# Mutating a minibinder against Pyricularia HRI1

The starting design is a 63-residue minibinder that rests two helices and its terminal loops against protein HRI1 from Pyricularia. All structures and binding changes here are computational predictions, not experimental observations.

Target sequence: MGSISIRKYIRWPPAPAAEPTSTMVLTSPGRRFVDLRVMLPLPSNHEEGGVSHLPVSSVDWAIAGTSESGIRKGADGEDISHSKWTHWIDSRTQLDPVDLVADEGDMFPQLDGTTLEKGRMLNPEVGVEADYEELWDDGEPTPGALGEDGQARPLVGGAARCIVMQMEDQNLRARGSVVLLGQYCQGFVRIGDEIAAQRWEWQLGRGWAMTIKIGELALPCLEIIRQATNKAADQELQFGQQLWKLKESVP

Starting binder: LQVEVDEEIYDKFVDWYDEHGDRLSEEEFEEFFEQNPDLTEDEKEYFRELVKRYGFNYDRYQQ

The two are predicted to dock like this:
């Protein structure tokens, strides 16, 4: 099952917890993810479910890649749930793909259904590695396919629709990933040093709406959304000069 | 959302939701239910869940 993860806070002990971003991670059943973290506050043009078109400087961190989960042994021999996120596209790291970046954390399910993540990573505010805690509200994607029309009834029951498409062009130093999962779609693309990202949400009364747009590079999120509502996903999507390939499809 | 609702009442609800902005108070839900007395409790819960899941989520966009 895929997941929709909303970060509730980040904490750099001993400092108090805060949530300076709108952070949403979409993780496909095949463990492909797009993590988009955008600095708050967002412009107040969301009254009609409208687009917040933001400069690249609004991105705290955007990541696309794959995740792994397992068990590690703690110091006293106890089992600790542990996750690793391998970055395929990273807004902060401009290294060539041969030196893939990854981060790891211990995962502690909470009684209220949230998940507490603990680990060490670079704190970008101070430039050094530090202990951190992140609290995640992890949810399952809504079952069924959602139509484009905000008045179309949501389907009841069944697996959530998922489409993952990716683009790579080594000559242009280009990588892109789009995850459609239930009622959400996020895309992230990097071409050389330029990035762009989008978040789409299905909204009652409005249908699919782009709620975040970052940067100027094109992303095929809407085209992928349309595939999800009307037909089986195509194996390839030519989008301008970009060739996107299907990596995962759950009907 | 395990309940099927009639297309006519669904469309009526979405129109009413749109007339009241991007969210409904408890009083506004009850007003709609009073205007549509044939709704079952399962159908009322369907509409509450619909707004909860697919209404605009202020928390993701505020500090």
């Amino acid at each position: 099952m895929g997941s929709i993860s909303i970060r509730k806070y980040i904490r750099w002990p001993p400092a108090p917890a805060a949530e300076p971003t709108s952070t949403m991670v979409l993780t496909s059943p095949g463990r492909r993810f797009v993590d988009l973290r955008v600095m708050l506050p967002l412009p107040s043009n969301h009254e009609e479910g409208g687009v917040s078109h933001l400069p690249v400087s609004s991105v705290d961190w955007a990541i696309a890649g794959t995740s792994e989960s397992g068990i590690r042994k703690g110091a006293d021999g106890e089992d600790i749930s542990h996750s690793k996120w391998t970055h395929w596209i990273d807004s902060r790291t401009q290294l060539d793909p041969v030196d893939l970046v990854a981060d790891e954390g211990d995962m502690f399910p909470q009684l209220d259904g949230t998940t507490l993540e603990k680990g060490r990573m670079l704190n970008p505010e101070v430039g050094v590695e530090a202990d951190y805690e992140e609290l995640w509200d992890d949810g399952e994607p809504t079952p069924g396919a959602l139509g484009e029309d905000g008045q179309a009834r949501p389907l009841v029951g069944g697996a959530a629709r998922c489409i993952v498409m990716q683009m790579e062009d080594q000559n242009l130093r280009a990588r892109g990933s789009v995850v459609l999962l239930g009622q959400y779609c996020q895309g992230f693309v990097r071409i050389g040093d330029e990035i762009a990202a989008q978040r789409w949400e299905w909204q009652l009364g409005r249908g699919w709406a782009m709620t975040i747009k970052i940067g100027e590079l094109a992303l095929p999120c809407l085209e992928i959304i349309r595939q999800a509502t009307n037909k089986a996903a195509d194996q390839e999507l030519q989008f301008g000069q970009q060739l996107w390939k299907l990596k995962e499809s759950v009907p | 959302l395990q309940v099927e609702v009639d297309e006519e009442i669904y469309d009526k609800f979405v129109d009413w939701y749109d007339e009241h902005g991007d969210r409904l108070s408890e009083e506004e839900f009850e007003e709609f239910f009073e205007q549509n007395p044939d709704l079952t409790e399962d159908e009322k819960e369907y509409f509450r869940e619909l707004v909860k899941r697919y209404g605009f989520n202020y928390d993701r966009y505020q500090q």

The binder's Leu1, Val5 and Tyr10 lie along the target loop from Ala152 to Val156, while its Tyr17, Leu50 and Tyr54 gather around target Leu204. In the binder's tail, Arg60 and Tyr61 reach the strands around target Glu201. Each step mutates the parent sequence, meaning the best design so far.

## Step 1: Gln2→Asn

Binder Gln2, in the N-terminal loop, only grazes target Val156. What is the predicted effect of Gln2→Asn on binding?

None. Asn2 finds no lasting contact, and binder Tyr10 and Tyr54 lose contacts with target Pro154 and Thr142, respectively, at no evident cost. The parent sequence stays.

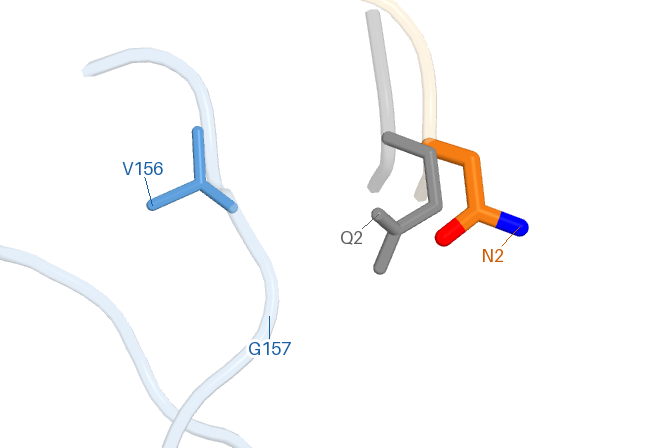
Gln2→Asn near target Val156 and Gly157, with the old side chain gray, the new one orange and target residues blue. The close-ups each come from a single predicted structure, whose polar contacts are dashed; the description keeps to bonds found in a majority of the models.

## Step 2: Tyr61→Arg

Binder Tyr61 lies against target Leu42, Glu201 and Ile212 and hydrogen-bonds to Glu201 and Thr211. Briefly, what does Tyr61→Arg do to predicted binding?

It impairs it severely. The variant cannot be placed reliably on the target and is dropped. Arginine could in principle pair with Glu201, but it probably cannot replace a ring fitted between nonpolar side chains.

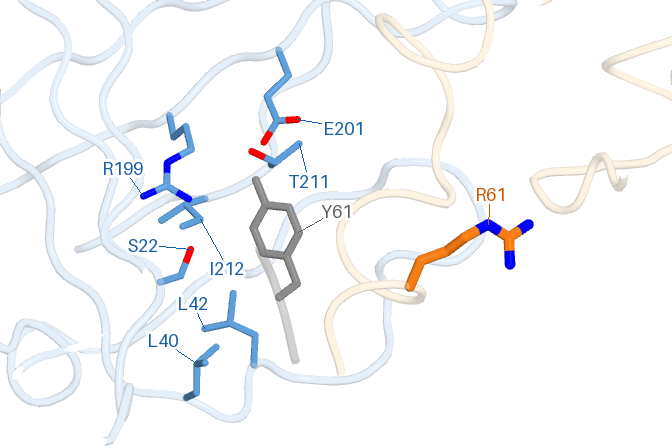
Tyr61→Arg, overlaid on the parent's pose, near target Leu42, Glu201, Thr211 and Ile212.

## Step 3: Gln63→Arg

The binder's last residue, Gln63, touches target Leu40 and Pro41 and hydrogen-bonds to the Leu40 backbone. Would Gln63→Arg make a stronger or a weaker candidate?

Neither; the predictions look equivalent, so the parent sequence stands. Arg63 keeps only the packing against Leu40, suggesting that this terminal hydrogen bond is worth little.

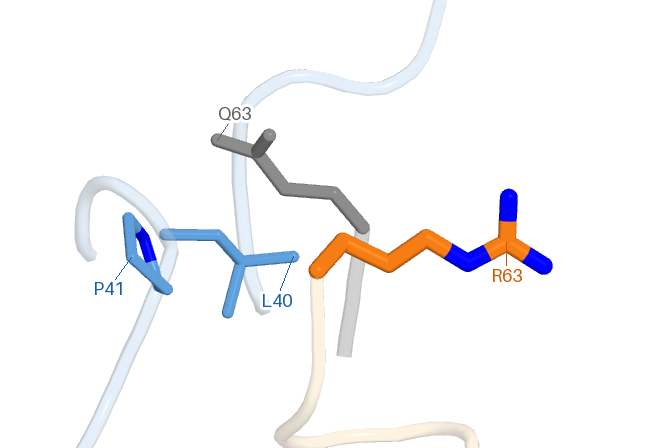
Gln63→Arg beside target Leu40 and Pro41.

## Step 4: Leu50→Lys

Leu50, in the binder's third helix, nestles against target Pro154 and Leu204. Might Leu50→Lys make this a weaker binder?

Yes, it is predicted to be far weaker, and leucine stays. No trustworthy bound arrangement emerges. A likely reason is that lysine brings a charge into a nonpolar contact, where shedding water is costly.

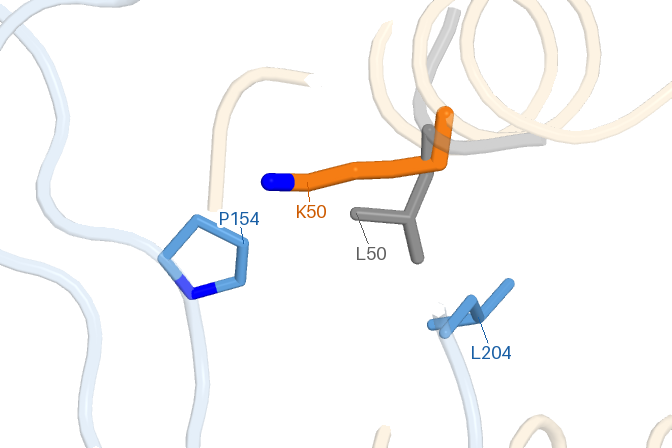
Leu50→Lys, overlaid on the parent's pose, with target Pro154 and Leu204.

## Step 5: Val51→Tyr and Tyr61→Phe

Binder Val51, in the third helix, skims target Leu204, while Tyr61 hydrogen-bonds to target Glu201 and Thr211. Which binds more strongly, the parent sequence or the variant with Val51→Tyr and Tyr61→Phe?

The parent sequence, by a wide predicted margin, and it is retained. The variant has no dependable pose. Phenylalanine keeps the ring but lacks the hydrogen-bonding hydroxyl, which may explain the loss, although added bulk at position 51 could also be responsible.

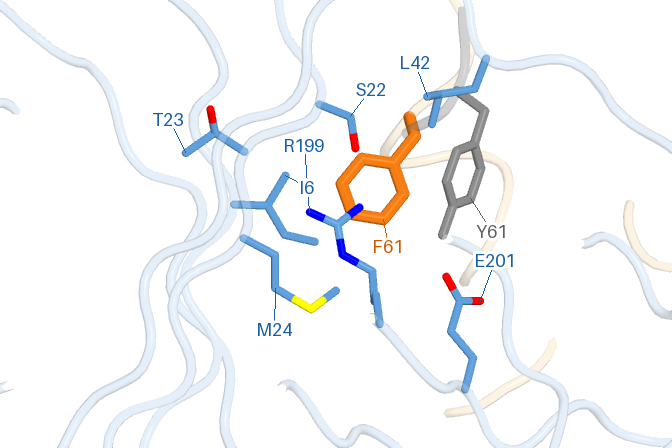
Tyr61→Phe among target Ser22, Met24, Leu42 and Glu201.

## Step 6: Asp11→Glu and Asp15→Met

Both aspartates sit in the binder's first helix, just within reach of target Gln151. How do Asp11→Glu and Asp15→Met affect the bound state?

Its modelled stability is essentially unaltered, and neither mutation is kept. Neither new side chain holds a contact with the target, so these positions seem peripheral.

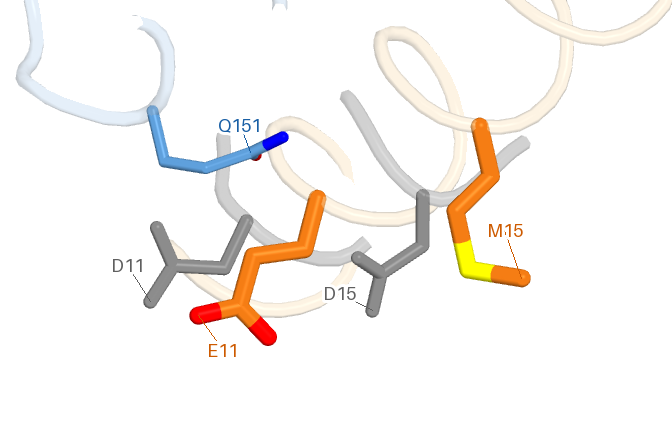
Asp11→Glu and Asp15→Met near target Gln151.

## Step 7: Glu7→Trp and Tyr61→Trp

Glu7, in the binder's first helix, brushes target Arg153, and Tyr61 sits against target Leu42, Glu201 and Ile212. What word sums up predicted binding after Glu7→Trp and Tyr61→Trp?

Decline. The drop is large, the pose is uncertain, and both mutations are discarded. Tryptophan may be too bulky for the site of Tyr61, but this pair alone cannot assign the blame.

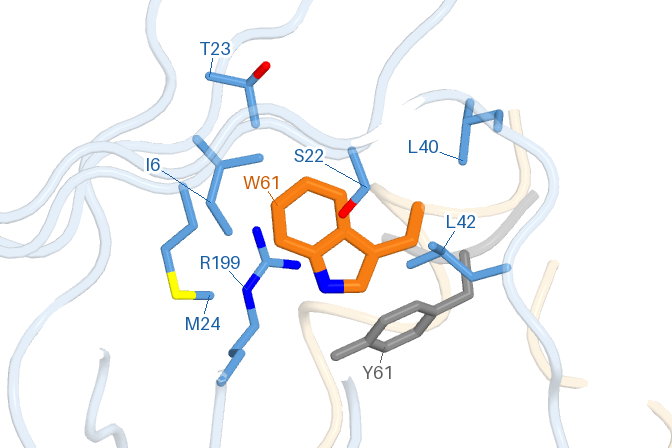
Tyr61→Trp among target Ser22, Met24, Leu40 and Leu42.

## Step 8: Val5→Trp

Val5, in the binder's N-terminal loop, hydrogen-bonds through its backbone to target Arg153. In short, what does Val5→Trp mean for binding?

It impairs predicted binding, so valine remains. Trp5 has no stable contact, and binder Leu50 comes away from target Pro154. The large ring may alter how the loop lies, which would explain how a side-chain change can cost a backbone bond.

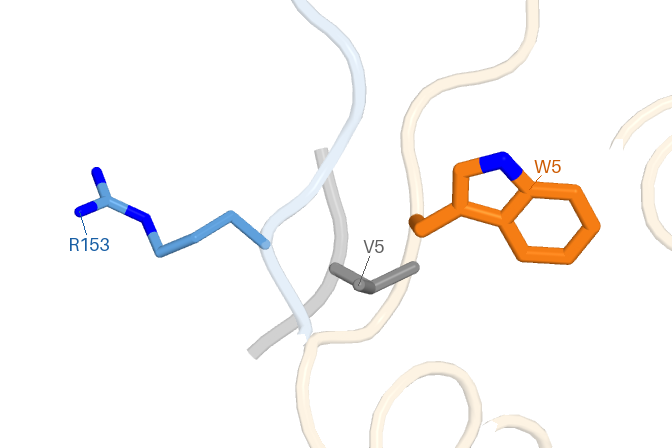
Val5→Trp beside target Arg153.

## Step 9: Leu1→Met

The binder's first residue, Leu1, leans on target Val156. Is the Leu1→Met variant a stronger or a weaker candidate?

Neither, by prediction, and it is not adopted. Met1 only skims target Val156 and Gly157. Binder Gln2 now meets target Leu155, and binder Tyr46 reaches Val156 and the Pro154 backbone, so gains and losses may cancel.

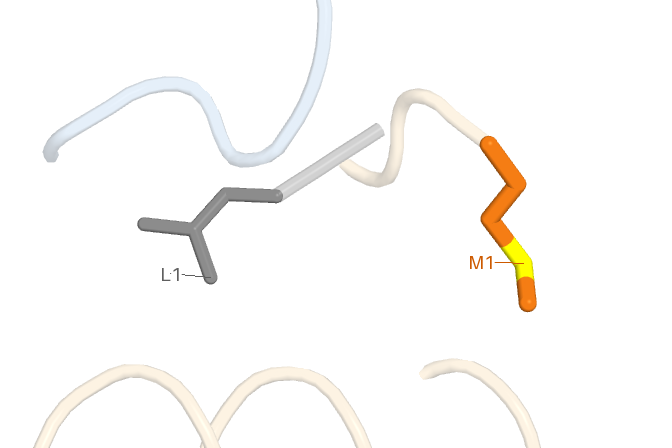
Leu1→Met, with the old binder overlaid on the new pose.

## Step 10: Tyr61→Trp

Binder Tyr61 combines ring packing with hydrogen bonds to target Glu201 and Thr211. Does Tyr61→Trp on its own weaken the binder?

Yes, greatly, according to the prediction, and tyrosine stays. No convincing pose is found, so this mutation is enough to produce a loss like that in step 7. The larger ring probably cannot reproduce tyrosine's fit and bonding geometry.

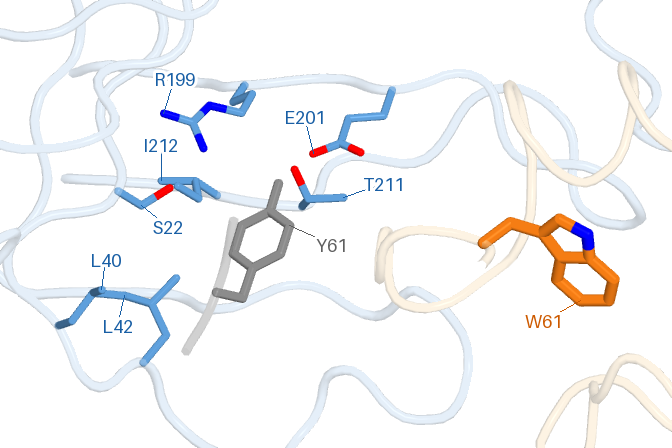
Tyr61→Trp, overlaid on the parent's pose, near target Leu42, Glu201, Thr211 and Ile212.

## Step 11: Val5→Gln and Arg60→Asn

Binder Val5 makes its backbone bond to target Arg153. In the tail, Arg60 forms a salt bridge with target Glu201, touches Met24, and hydrogen-bonds to Tyr184 and, through its backbone, Ser22. How does the variant with Val5→Gln and Arg60→Asn rank against the parent sequence?

The parent sequence is predicted to bind more strongly and is kept. Gln5 loses hold of the target. Asn60 retains the Ser22 bond and meets target Ile6 but gives up its other partners, while binder Tyr61 loses Thr211 and Ile212. Either mutation could be responsible.

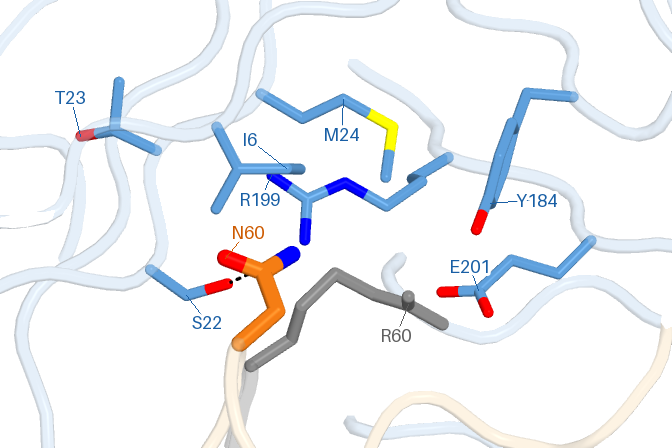
Arg60→Asn among target Ile6, Ser22, Met24, Tyr184 and Glu201.

## Step 12: Asp18→Leu

Asp18, in the binder's first helix, makes only glancing contact with target Gly205. What is the impact of Asp18→Leu on the bound state?

The modelled bound state is stabilised, and the variant becomes the parent sequence. Leu18 settles against target Gly205 and Arg206, probably because a nonpolar side chain covers this surface more readily than a carboxylate. The gain comes despite binder Tyr54 losing its hydrogen bond to target Thr142 and Phe56 leaving target His46.

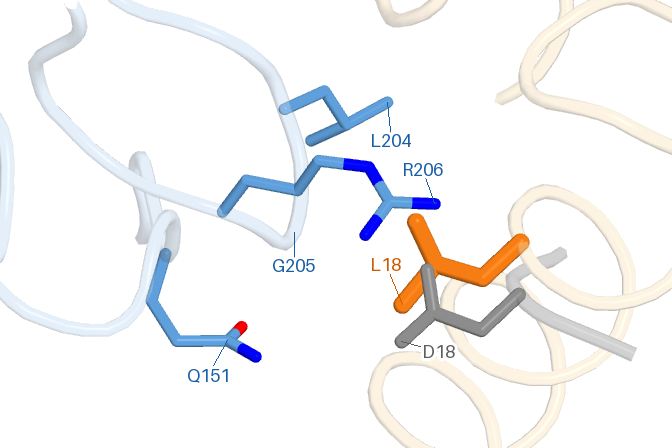
Asp18→Leu near target Leu204, Gly205 and Arg206.

## Step 13: Tyr58→Trp

In the new parent sequence, the tail's Tyr58 rests on target Glu48. What change in binding is expected from Tyr58→Trp?

None. Trp58 lies against target His46, as do binder Asp22 and Phe56, but the tail loses contacts with target Ser22 and its hydrogen bond to Leu40. This looks like an even trade, and the mutation is left behind.

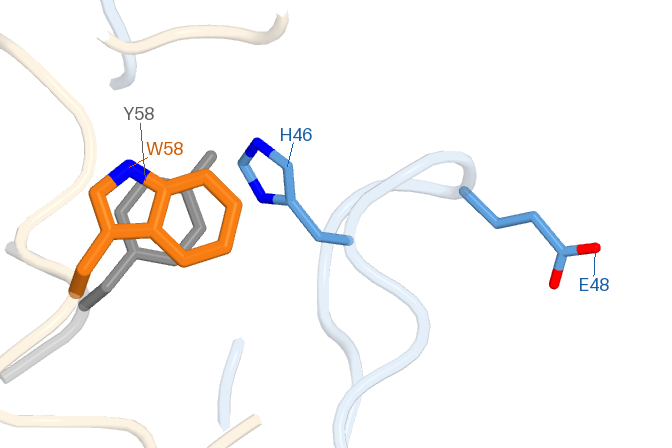
Tyr58→Trp beside target His46 and Glu48.

## Step 14: Glu7→Asp and Phe56→Arg

Binder Glu7 hardly reaches target Arg153, and Phe56, in the tail, now lies on target Gly49. Briefly, what do Glu7→Asp and Phe56→Arg do to binding?

They improve it in the prediction, and both enter the parent sequence. Asp7 forms a salt bridge with Arg153, whereas Arg56 only brushes target His46 and Gln203. The shorter acid may place its charge better, but neither mutation is tested alone, so the credit belongs to the pair.

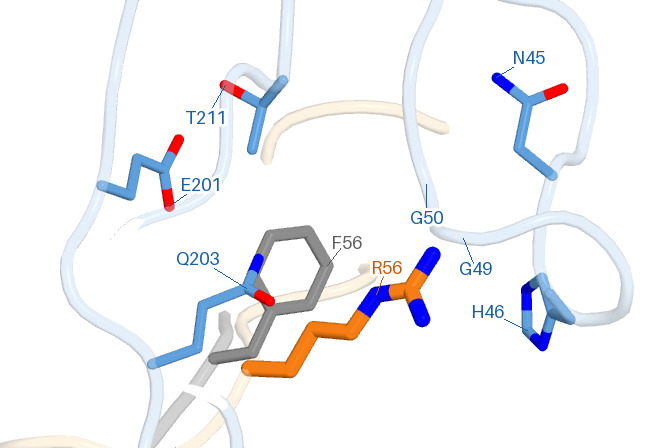
Phe56→Arg near target His46, Gly49 and Gln203.

## Step 15: Arg60→Leu

Binder Arg60 still pairs with target Glu201, hydrogen-bonds to Tyr184 and Ser22, and touches Met24. Would Arg60→Leu give a stronger or a weaker candidate?

Stronger, the prediction suggests, and it is carried forward. Leu60 keeps the backbone bond to Ser22 and fits against target Ile6, Met24 and Arg199, while binder Arg56 settles onto target Gln203. Nonpolar packing seems to more than repay the lost salt bridge. The polar asparagine of step 11 would offer less of that packing.

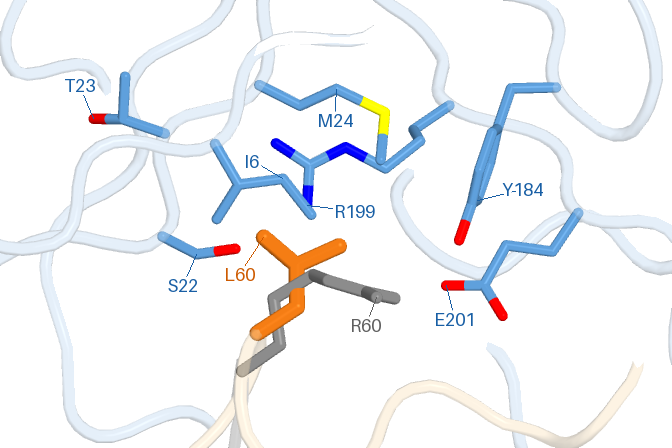
Arg60→Leu among target Ile6, Ser22, Met24 and Arg199.

## Step 16: Arg56→Glu and Tyr61→His

Binder Arg56 lies against target Gln203, and Tyr61 contacts target Ser22, Leu42, Glu201, Thr211 and Ile212. Might Arg56→Glu with Tyr61→His make a weaker binder?

Yes, a far weaker one by prediction, and neither is kept. The binder shifts, gaining contacts at target Arg153 and Leu155, while His61 has no steady partner and Glu56 only grazes target Tyr184 and Glu201. Histidine may be too short to replace tyrosine, and Glu201 may repel Glu56, but the two effects cannot be separated.

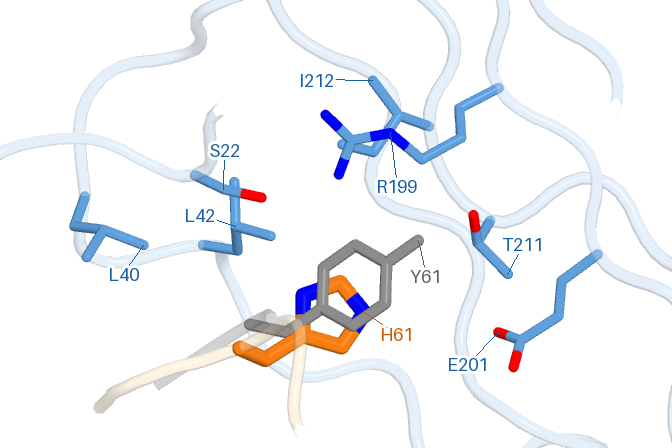
Tyr61→His near target Ser22, Leu42, Glu201, Thr211 and Ile212.

## Step 17: Arg53→Gly

Arg53, in the binder's third helix, lightly touches target Thr142, Pro143 and Gln183. Which binds more strongly, the Arg53→Gly variant or the parent sequence?

The parent sequence has the stronger predicted binding and stays. Gly53 gains a backbone hydrogen bond to Gln183, but binder Arg56 and Tyr61 lose their packing on target Gln203 and Ile212, and binder Asp59 approaches the like charge of target Asp137. Flexible glycine may loosen the helix that positions the tail.

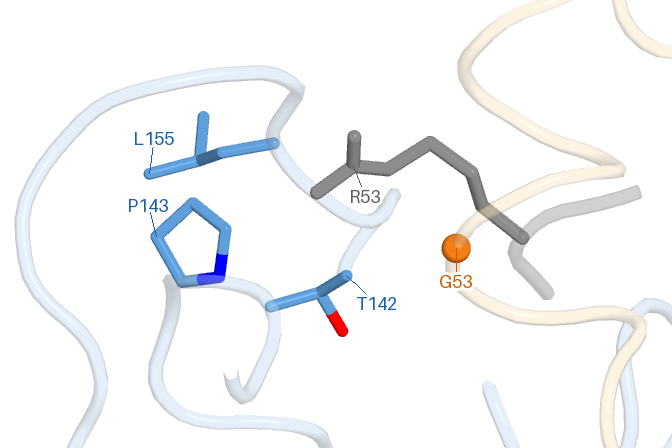
Arg53→Gly near target Thr142, Pro143 and Leu155.

## Which design comes out best?

The design from step 15 does. It carries Glu7→Asp, Asp18→Leu, Phe56→Arg and Arg60→Leu, has a confidently modelled interface, and is predicted to bind far better than the start.

Final binder: LQVEVDDEIYDKFVDWYLEHGDRLSEEEFEEFFEQNPDLTEDEKEYFRELVKRYGRNYDLYQQ

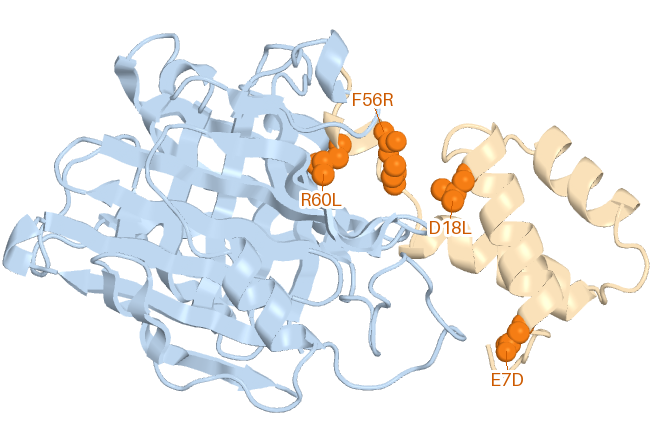
The final complex, with the target pale blue, the binder pale orange and side chains that differ from the start as orange spheres.

## What does this target want from a binder?

The predictions favor tyrosine at binder position 61, where it packs against target Leu42 and Ile212 and hydrogen-bonds to Glu201 and Thr211. Arginine and tryptophan each fare far worse, as do phenylalanine and histidine when paired with another mutation.

They also favor leucine at binder position 50 against target Leu204, at 18 against Gly205 and Arg206, and at 60 against Ile6, Met24 and Arg199. Binder Tyr10, Tyr17 and Tyr54 add aromatic packing, although no alternatives are tested. Acidic side chains complement two of the target's arginines: in the final model, binder Asp7 pairs with Arg153 and binder Asp22 with Arg206. The benefit of Asp7 is seen only together with binder Arg56.

The predictions argue against replacing Tyr61, and against lysine at binder position 50, tryptophan at 5 and glycine at 53. The mutations tried at positions 1, 2, 11, 15, 58 and 63 make little difference, even where they bring new contacts.